Designing a minibinder against a Parvarchaeum archease domain-containing protein

Target, the archease domain-containing protein from Parvarchaeum: MERYILLKDEATADIAFIAYGKNVNQMFENAARAVYDIMINKNKVKGDIPIKFKVSSDSFESLLVKFINKILLYKDYKHIVIPMINVNIKEDYTLYCTAKGEKLTKLKDYFIADVKAVTMHELKIKKRKGLIECKVVLDI

Starting binder: QSEESKRIDRMLQRQIRAAEAQIRAVKRKLRATKSKKKRKMYKRQLKVLFRKAHRLLMAYVAN

Folding the sequences together gives this model.
């Protein structure tokens, strides 16, 4: 099963992907991996910087946006990218994240695109044959 | 997927959106009051609404 698929349009600056999961936690984890893969062209990175954060929201769609925005803040302000991430979402729409990050400077030769923001454009959680999916549009 | 199943999907999605709208409304009321009694009441309402929204999402995925 694909964790995500990229949707590229050469005519625009935006990039999109569809993330899949057997549950909401997995779908969020796979969305985070898609963001990492868009920026960093090196698959076998584990990282050794421990990361822990939480975010909360009033819908699953807005929770996904806050989650991705938090990942981008680590890149923009701490210069850390996150190749490995674990997510635990509670019934009160609070997301607990534990992860391992890596310094962007160690990966500069593999840095292929800068994700500036995530949009709410067409962002909606859907089902498909026992899977949860979500299309995410990124501003690069 | 059958027409009945599609109708149930749309109904569940509408109920999820309604529950989430109620969450936003109660959060606004909670932020606007200093009354300890009202704040406790609104926090209890939020817990119920979040649980409802979660159960509706699980039902949607399972349908």
């Amino acid at each position: 099963m694909e964790r995500y698929i990229l949707l590229k349009d050469e005519a625009t600056a935006d990039i999109a992907f569809i993330a899949y999961g057997k549950n909401v936690n997995q779908m969020f984890e796979n969305a985070a991996r898609a963001v990492y893969d868009i920026m960093i062209n090196k698959n076998k990175v584990k990282g050794d910087i421990p990361i822990k954060f939480k975010v909360s929201s009033d819908s699953f769609e807005s929770l996904l946006v806050k989650f991705i925005n938090k990942i981008l803040l680590y890149k923009d302000y701490k210069h850390i990218v996150i190749p490995m991430i674990n997510v635990n979402i509670k019934e009160d729409y609070t997301l607990y994240c534990t992860a391992k990050g890596e310094k962007l400077t160690k990966l500069k030769d593999y840095f292929i695109a800068d994700v500036k923001a995530v949009t709410m454009h067409e962002l909606k959680i859907k089902k498909r044959k026992g899977l949860i999916e979500c299309k995410v549009v990124l501003d690069i | 997927q059958s027409e009945e199943s599609k109708r149930i999907d749309r109904m569940l999605q509408r109920q999820i959106r309604a529950a989430e709208a109620q969450i936003r409304a109660v959060k606004r009321k909670l932020r606007a009051t200093k009354s300890k009694k009202k704040r406790k009441m609104y926090k209890r309402q939020l817990k119920v609404l979040f649980r409802k929204a979660h159960r509706l999402l699980m039902a949607y995925v399972a349908n």

All structures and binding outcomes here are computer predictions, not measurements.

Round 1. Problem: In the binder's first helix, Asp9 forms a salt bridge with target Lys127. Does mutating aspartate 9 to tyrosine improve predicted binding? Solution: No, it worsens it. The model cannot place the binder reliably, perhaps because neutral tyrosine gives up the charge pairing.

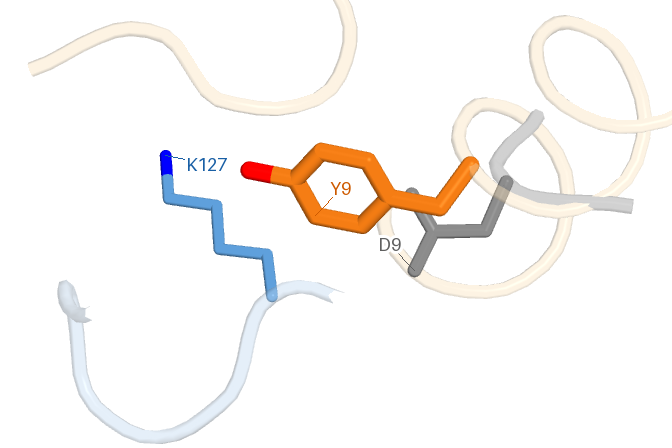
Aspartate 9 to tyrosine near target Lys127, with the old side chain gray, the new one orange and target residues blue. Throughout, dashed lines are the polar contacts of just the one model drawn; the text goes by what most predictions agree on, which may be fewer bonds.

Round 2. Problem: In the second helix, binder Tyr60 lies against target Lys126 and Lys127, with a backbone hydrogen bond to the latter. Is tyrosine 60 to phenylalanine predicted to be enhancing, neutral or detrimental? Solution: Enhancing, and this becomes the best design so far. Those contacts persist, while binder Gln13 and Glu20 gain hydrogen bonds to the backbones of target Ile125 and Phe60, respectively. Losing the hydroxyl may let the ring settle better along the lysines' hydrocarbon stems.

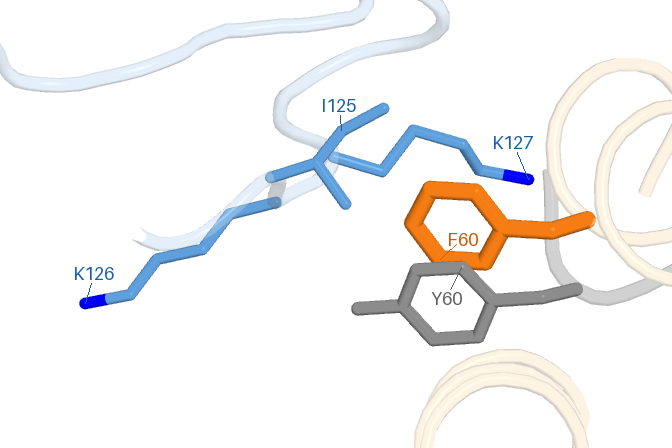
Tyrosine 60 to phenylalanine beside target Ile125, Lys126 and Lys127.

Round 3. Problem: Neighboring binder Val61 touches target Ile132. Should we expect valine 61 to tryptophan to leave binding intact or change it? Solution: The prediction changes, much for the worse. No dependable pose emerges, suggesting that the large ring system fits poorly where compact valine sat.

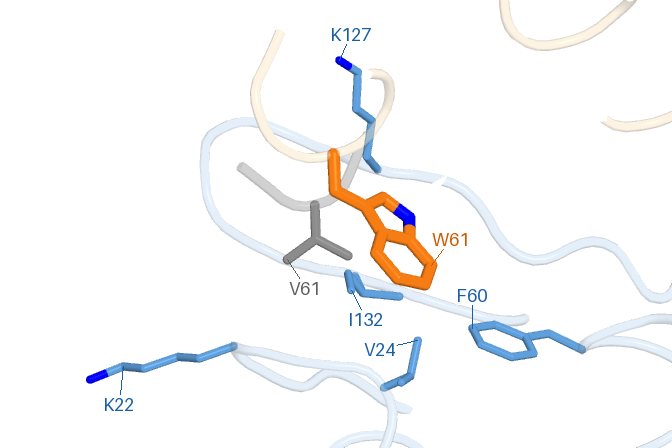
Valine 61 to tryptophan near target Val24, Phe60 and Ile132.

Round 4. Problem: Binder Arg24, in the first helix, rests against target Asp58, and Val61 against target Ile132. What happens with arginine 24 to lysine and valine 61 to glycine? Solution: Predicted binding gets much weaker, and the placement is uncertain. Lysine keeps the charge, whereas glycine removes a hydrophobic contact and can loosen a helix, but neither mutation is tested alone.

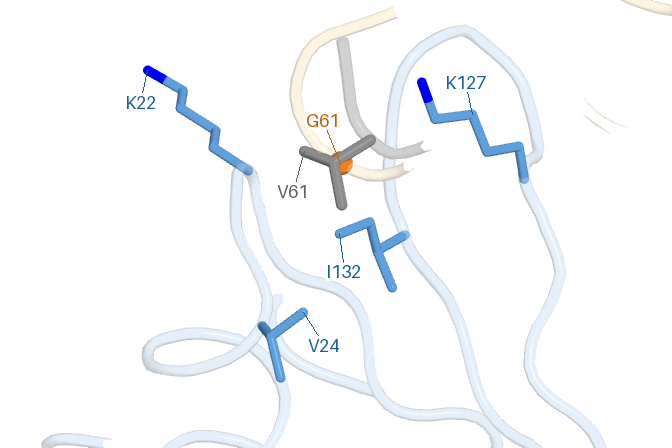
Valine 61 to glycine near target Val24 and Ile132.

Round 5. Problem: Binder Gln13 bonds to the target's Ile125 backbone, second-helix Phe50 meets target Asp92 and Tyr93, and Val61 meets target Ile132. Do glutamine 13 to glutamate, phenylalanine 50 to tyrosine and valine 61 to tryptophan help? Solution: No, predicted binding is worse, with no trustworthy pose. Tryptophan, already harmful alone, is a plausible cause.

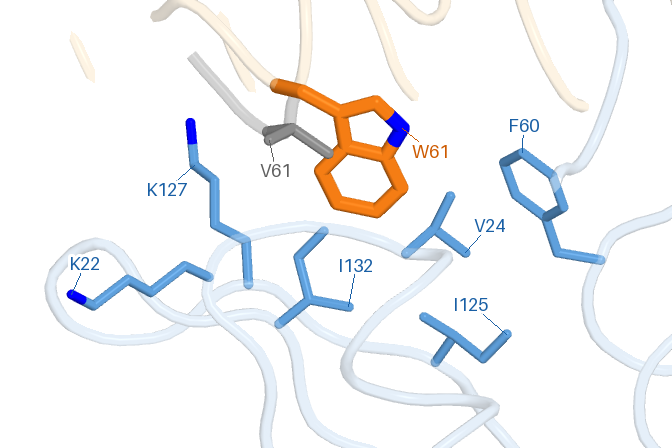
Valine 61 to tryptophan near target Phe60, Ile125 and Ile132.

Round 6. Problem: Binder Gln1, at the chain's tip, grazes target Lys127; Phe50 contacts target Asp92 and Tyr93; binder Phe60 lines target Lys126 and Lys127. How would you classify glutamine 1 to leucine, phenylalanine 50 to methionine and phenylalanine 60 to tryptophan? Solution: Strongly detrimental in the prediction, leaving the pose unresolved. Replacing both phenyl rings may spoil the fit at two patches.

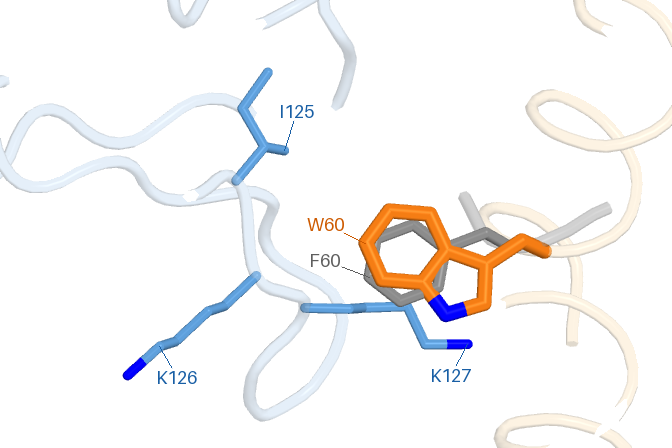
Phenylalanine 60 to tryptophan beside target Ile125, Lys126 and Lys127.

Round 7. Problem: Binder Phe50 sits against target Asp92 and Tyr93, and Val61 against target Ile132. Do phenylalanine 50 to asparagine and valine 61 to tryptophan leave binding intact? Solution: No, the prediction changes for the worse. The binder shifts: Trp61 reaches target Val24, Phe60, Ile125 and Ile132, while Asn50 keeps only Tyr93. Binder Lys27 gains a salt bridge to target Asp58, but both hydrogen bonds from round 2 disappear. Accommodating tryptophan may cost more than the new contacts return.

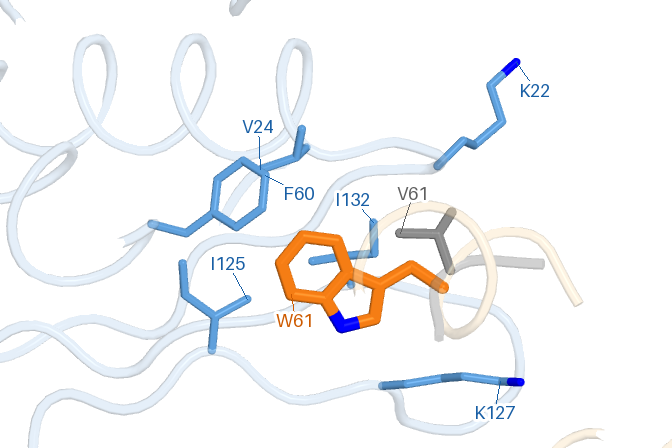
Valine 61 to tryptophan among target Val24, Phe60, Ile125 and Ile132.

Round 8. Problem: Binder Arg17, in the first helix, lies near the similarly charged target Lys124, and Val61 touches target Ile132. What follows from arginine 17 to asparagine and valine 61 to alanine? Solution: Predicted binding weakens, and the binder's position is unclear. Any relief from repulsion may be outweighed by alanine's poorer reach toward Ile132.

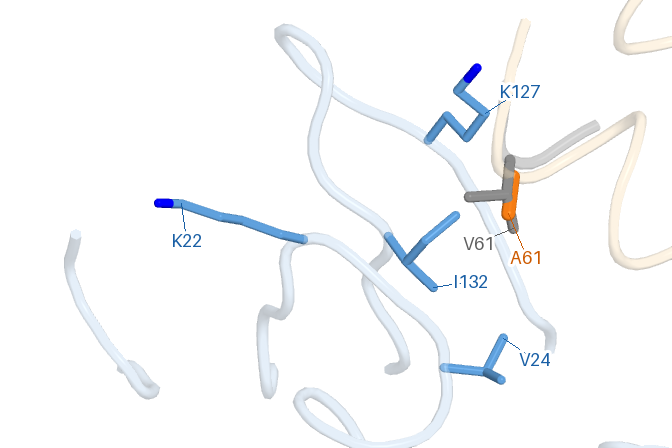
Valine 61 to alanine near target Val24 and Ile132.

Round 9. Problem: Binder Gln13 bonds to the target's Ile125 backbone, binder Phe60 lines target Lys126 and Lys127, and terminal Asn63 brushes Lys127. Do glutamine 13 to serine, phenylalanine 60 to tyrosine and asparagine 63 to methionine improve binding? Solution: No, the prediction is far worse, with no reliable placement. Tyrosine reverses round 2's gain, and serine may be too short for the hydrogen bond.

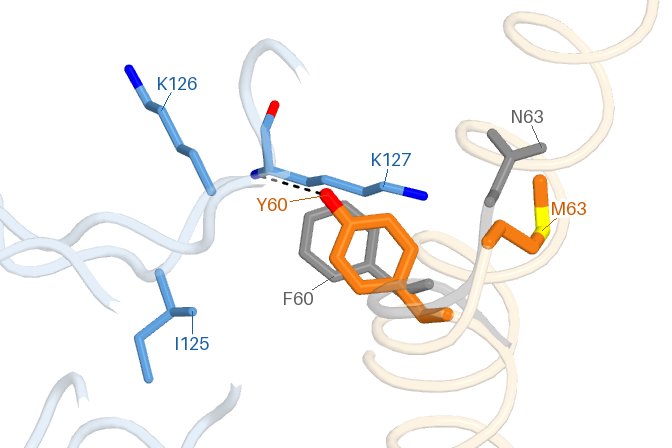
Phenylalanine 60 to tyrosine and asparagine 63 to methionine near target Ile125, Lys126 and Lys127.

Round 10. Problem: Binder Glu20, in the first helix, touches target Ser59 and hydrogen-bonds to target Tyr93 and the Phe60 backbone, despite the like charge of target Glu61 nearby. Binder Arg24 meets target Asp58. How would you classify glutamate 20 to glutamine with arginine 24 to proline? Solution: Strongly detrimental, the model predicts, and no firm pose remains. Proline probably disrupts the helix, obscuring glutamine's own effect.

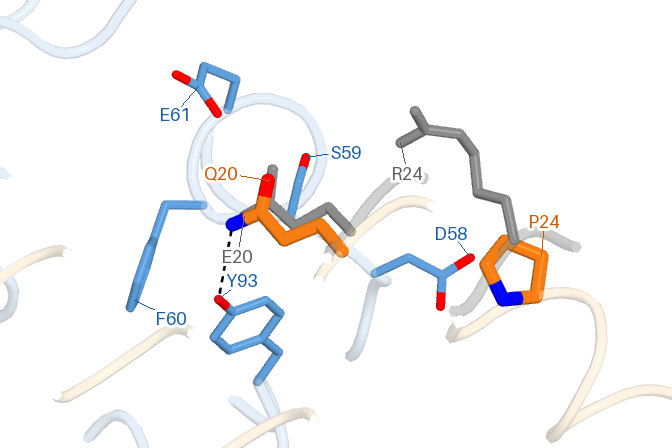
Glutamate 20 to glutamine and arginine 24 to proline near target Asp58, Ser59, Phe60, Glu61 and Tyr93.

Round 11. Problem: Binder Gln13, in the first helix, hydrogen-bonds to the target's Ile125 backbone. Should we expect glutamine 13 to methionine to change binding? Solution: Predicted binding stays essentially intact, and the mutation is not kept. Methionine only skims Ile125, and binder Glu20 loses its bond to the target's Phe60 backbone, so neither hydrogen bond appears essential.

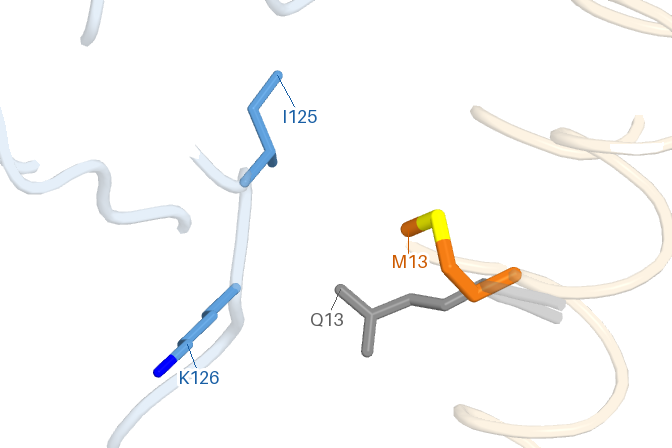
Glutamine 13 to methionine near target Ile125 and Lys126.

Round 12. Problem: Binder Asp9 pairs with target Lys127, Arg24 meets target Asp58, and second-helix Leu57 nestles against target Val24 and Phe60. What happens with aspartate 9 to asparagine, arginine 24 to methionine and leucine 57 to phenylalanine? Solution: Predicted binding gets much weaker, without a credible pose. Two charges that complement the target vanish and a larger ring may crowd the hydrophobic patch; any of these could contribute.

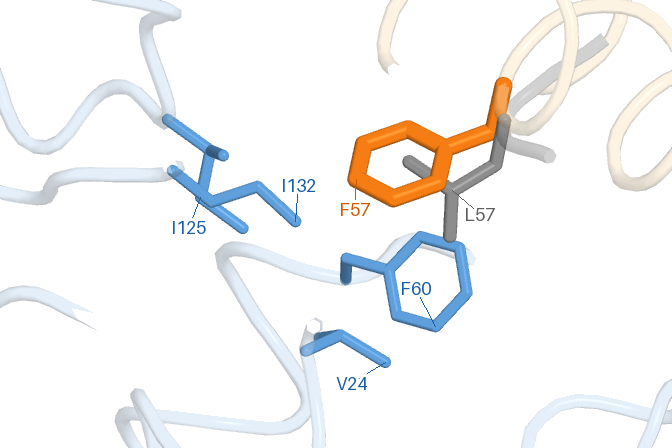
Leucine 57 to phenylalanine near target Val24, Phe60, Ile125 and Ile132.

Round 13. Problem: Binder Arg17 sits near positive target Lys124, and second-helix His54 touches target Glu91. Do arginine 17 to alanine and histidine 54 to phenylalanine improve binding? Solution: Yes, predicted binding improves greatly, giving a new best design so far. Ala17 makes no lasting target contact, while Phe54 spans target Lys90, Glu91 and Tyr93. Binder Arg51 now reaches target Glu91, and Met58 reaches target Val24. Less repulsion and broader packing are both plausible, but their shares cannot be separated.

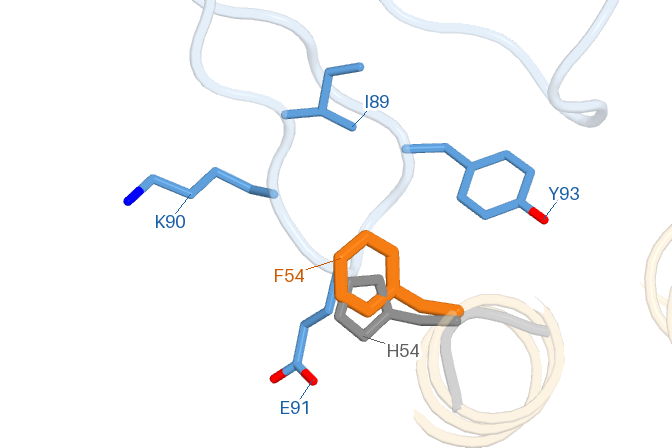
Histidine 54 to phenylalanine beside target Ile89, Lys90, Glu91 and Tyr93.

Round 14. Problem: Binder Glu20 contacts target Ser59, Phe60 and Tyr93, while first-helix Lys27 leans on target Asp58. How would you classify glutamate 20 to aspartate with lysine 27 to leucine? Solution: Strongly detrimental to predicted binding, with the pose in doubt. Aspartate may fall short of glutamate's hydrogen-bond partners, and leucine removes a positive charge beside Asp58.

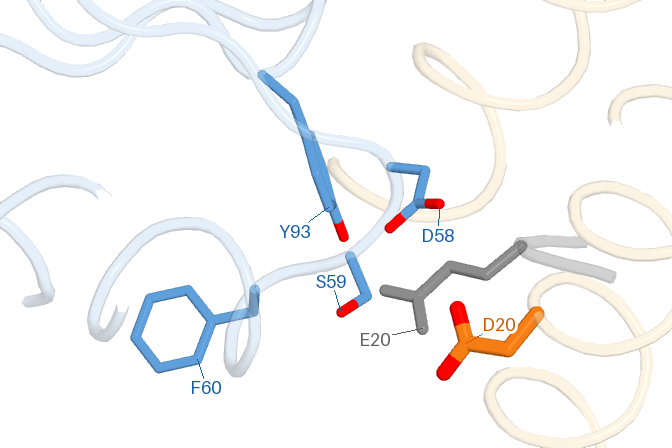
Glutamate 20 to aspartate near target Asp58, Ser59, Phe60 and Tyr93.

Round 15. Problem: Binder Gln13 bonds to the target's Ile125 backbone, while second-helix Leu46 and Leu56 make no consistent target contact. Do glutamine 13 to leucine, leucine 46 to isoleucine and leucine 56 to alanine leave binding intact? Solution: The prediction changes for the better, and all three enter the best design so far. Leu13 only brushes Ile125, and the other two still lack stable target contacts, so the contacts do not explain the gain.

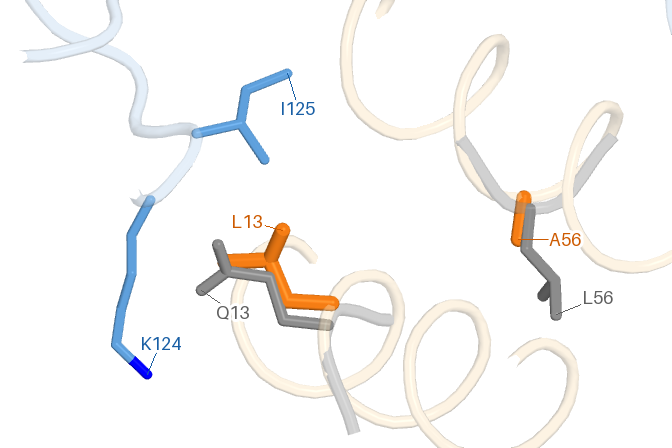
Glutamine 13 to leucine and leucine 56 to alanine, with target Lys124 and Ile125.

Round 16. Problem: Binder Leu13 grazes target Ile125, and Phe50 now covers target Asp58, Asp92 and Tyr93. What happens with leucine 13 to glutamine and phenylalanine 50 to histidine? Solution: Predicted binding gets much weaker. Gln13 does not recover its hydrogen bond, His50 loses Asp58, and binder Phe60 loses a contact with target Ile125. The smaller, more polar ring may cover its patch less well, though the reversal at 13 could also matter.

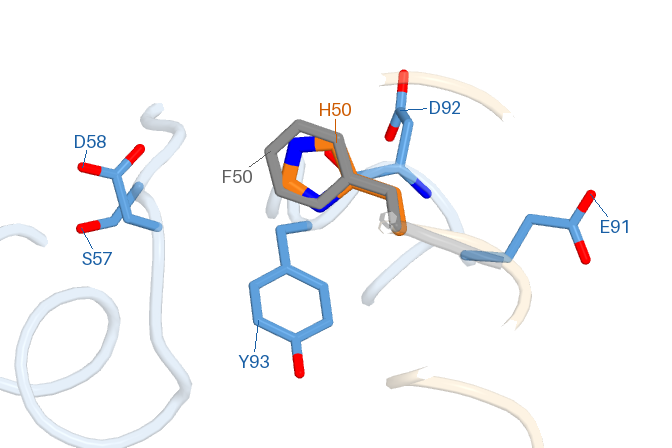
Phenylalanine 50 to histidine near target Asp58, Asp92 and Tyr93.

The best design overall comes from round 15 and carries the mutations of rounds 2, 13 and 15. It has a confidently modelled interface and is predicted to bind far better than the start.

Final binder: QSEESKRIDRMLLRQIAAAEAQIRAVKRKLRATKSKKKRKMYKRQIKVLFRKAFRALMAFVAN

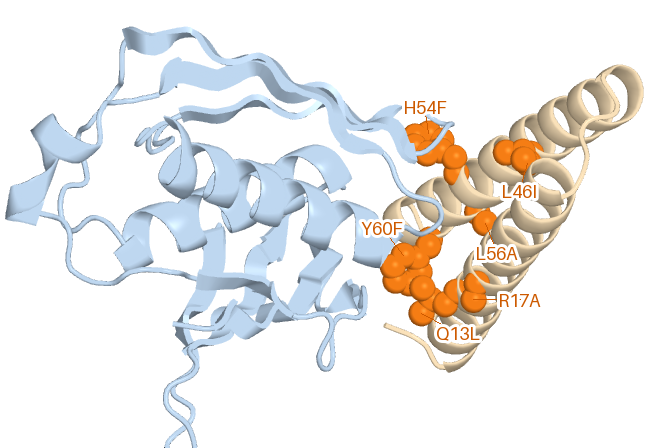
The final complex, with the target pale blue, the binder pale orange and side chains that differ from the start as orange spheres.

On the binder's second helix, the predictions favor hydrophobic side chains of the right size: phenylalanines at 50 and 54 around target Tyr93, leucine at 57 against target Val24 and Phe60, phenylalanine at 60 along target Ile125 to Lys127, and compact valine at 61 against target Ile132. On the first helix, they favor aspartate at 9 for target Lys127, glutamate at 20 for target Tyr93, positive residues at 24 and 27 beside target Asp58, and a small neutral residue at 17 near target Lys124. Position 13 need not form a hydrogen bond.

Only the preferences at 9, 60 and 61 and the tolerance at 13 rest on single mutations; the rest are inferred from combinations. The predictions argue against tyrosine at 9 or 60 and tryptophan at 61 and, less directly, against shrinking Val61, replacing Phe50 or putting proline in the first helix.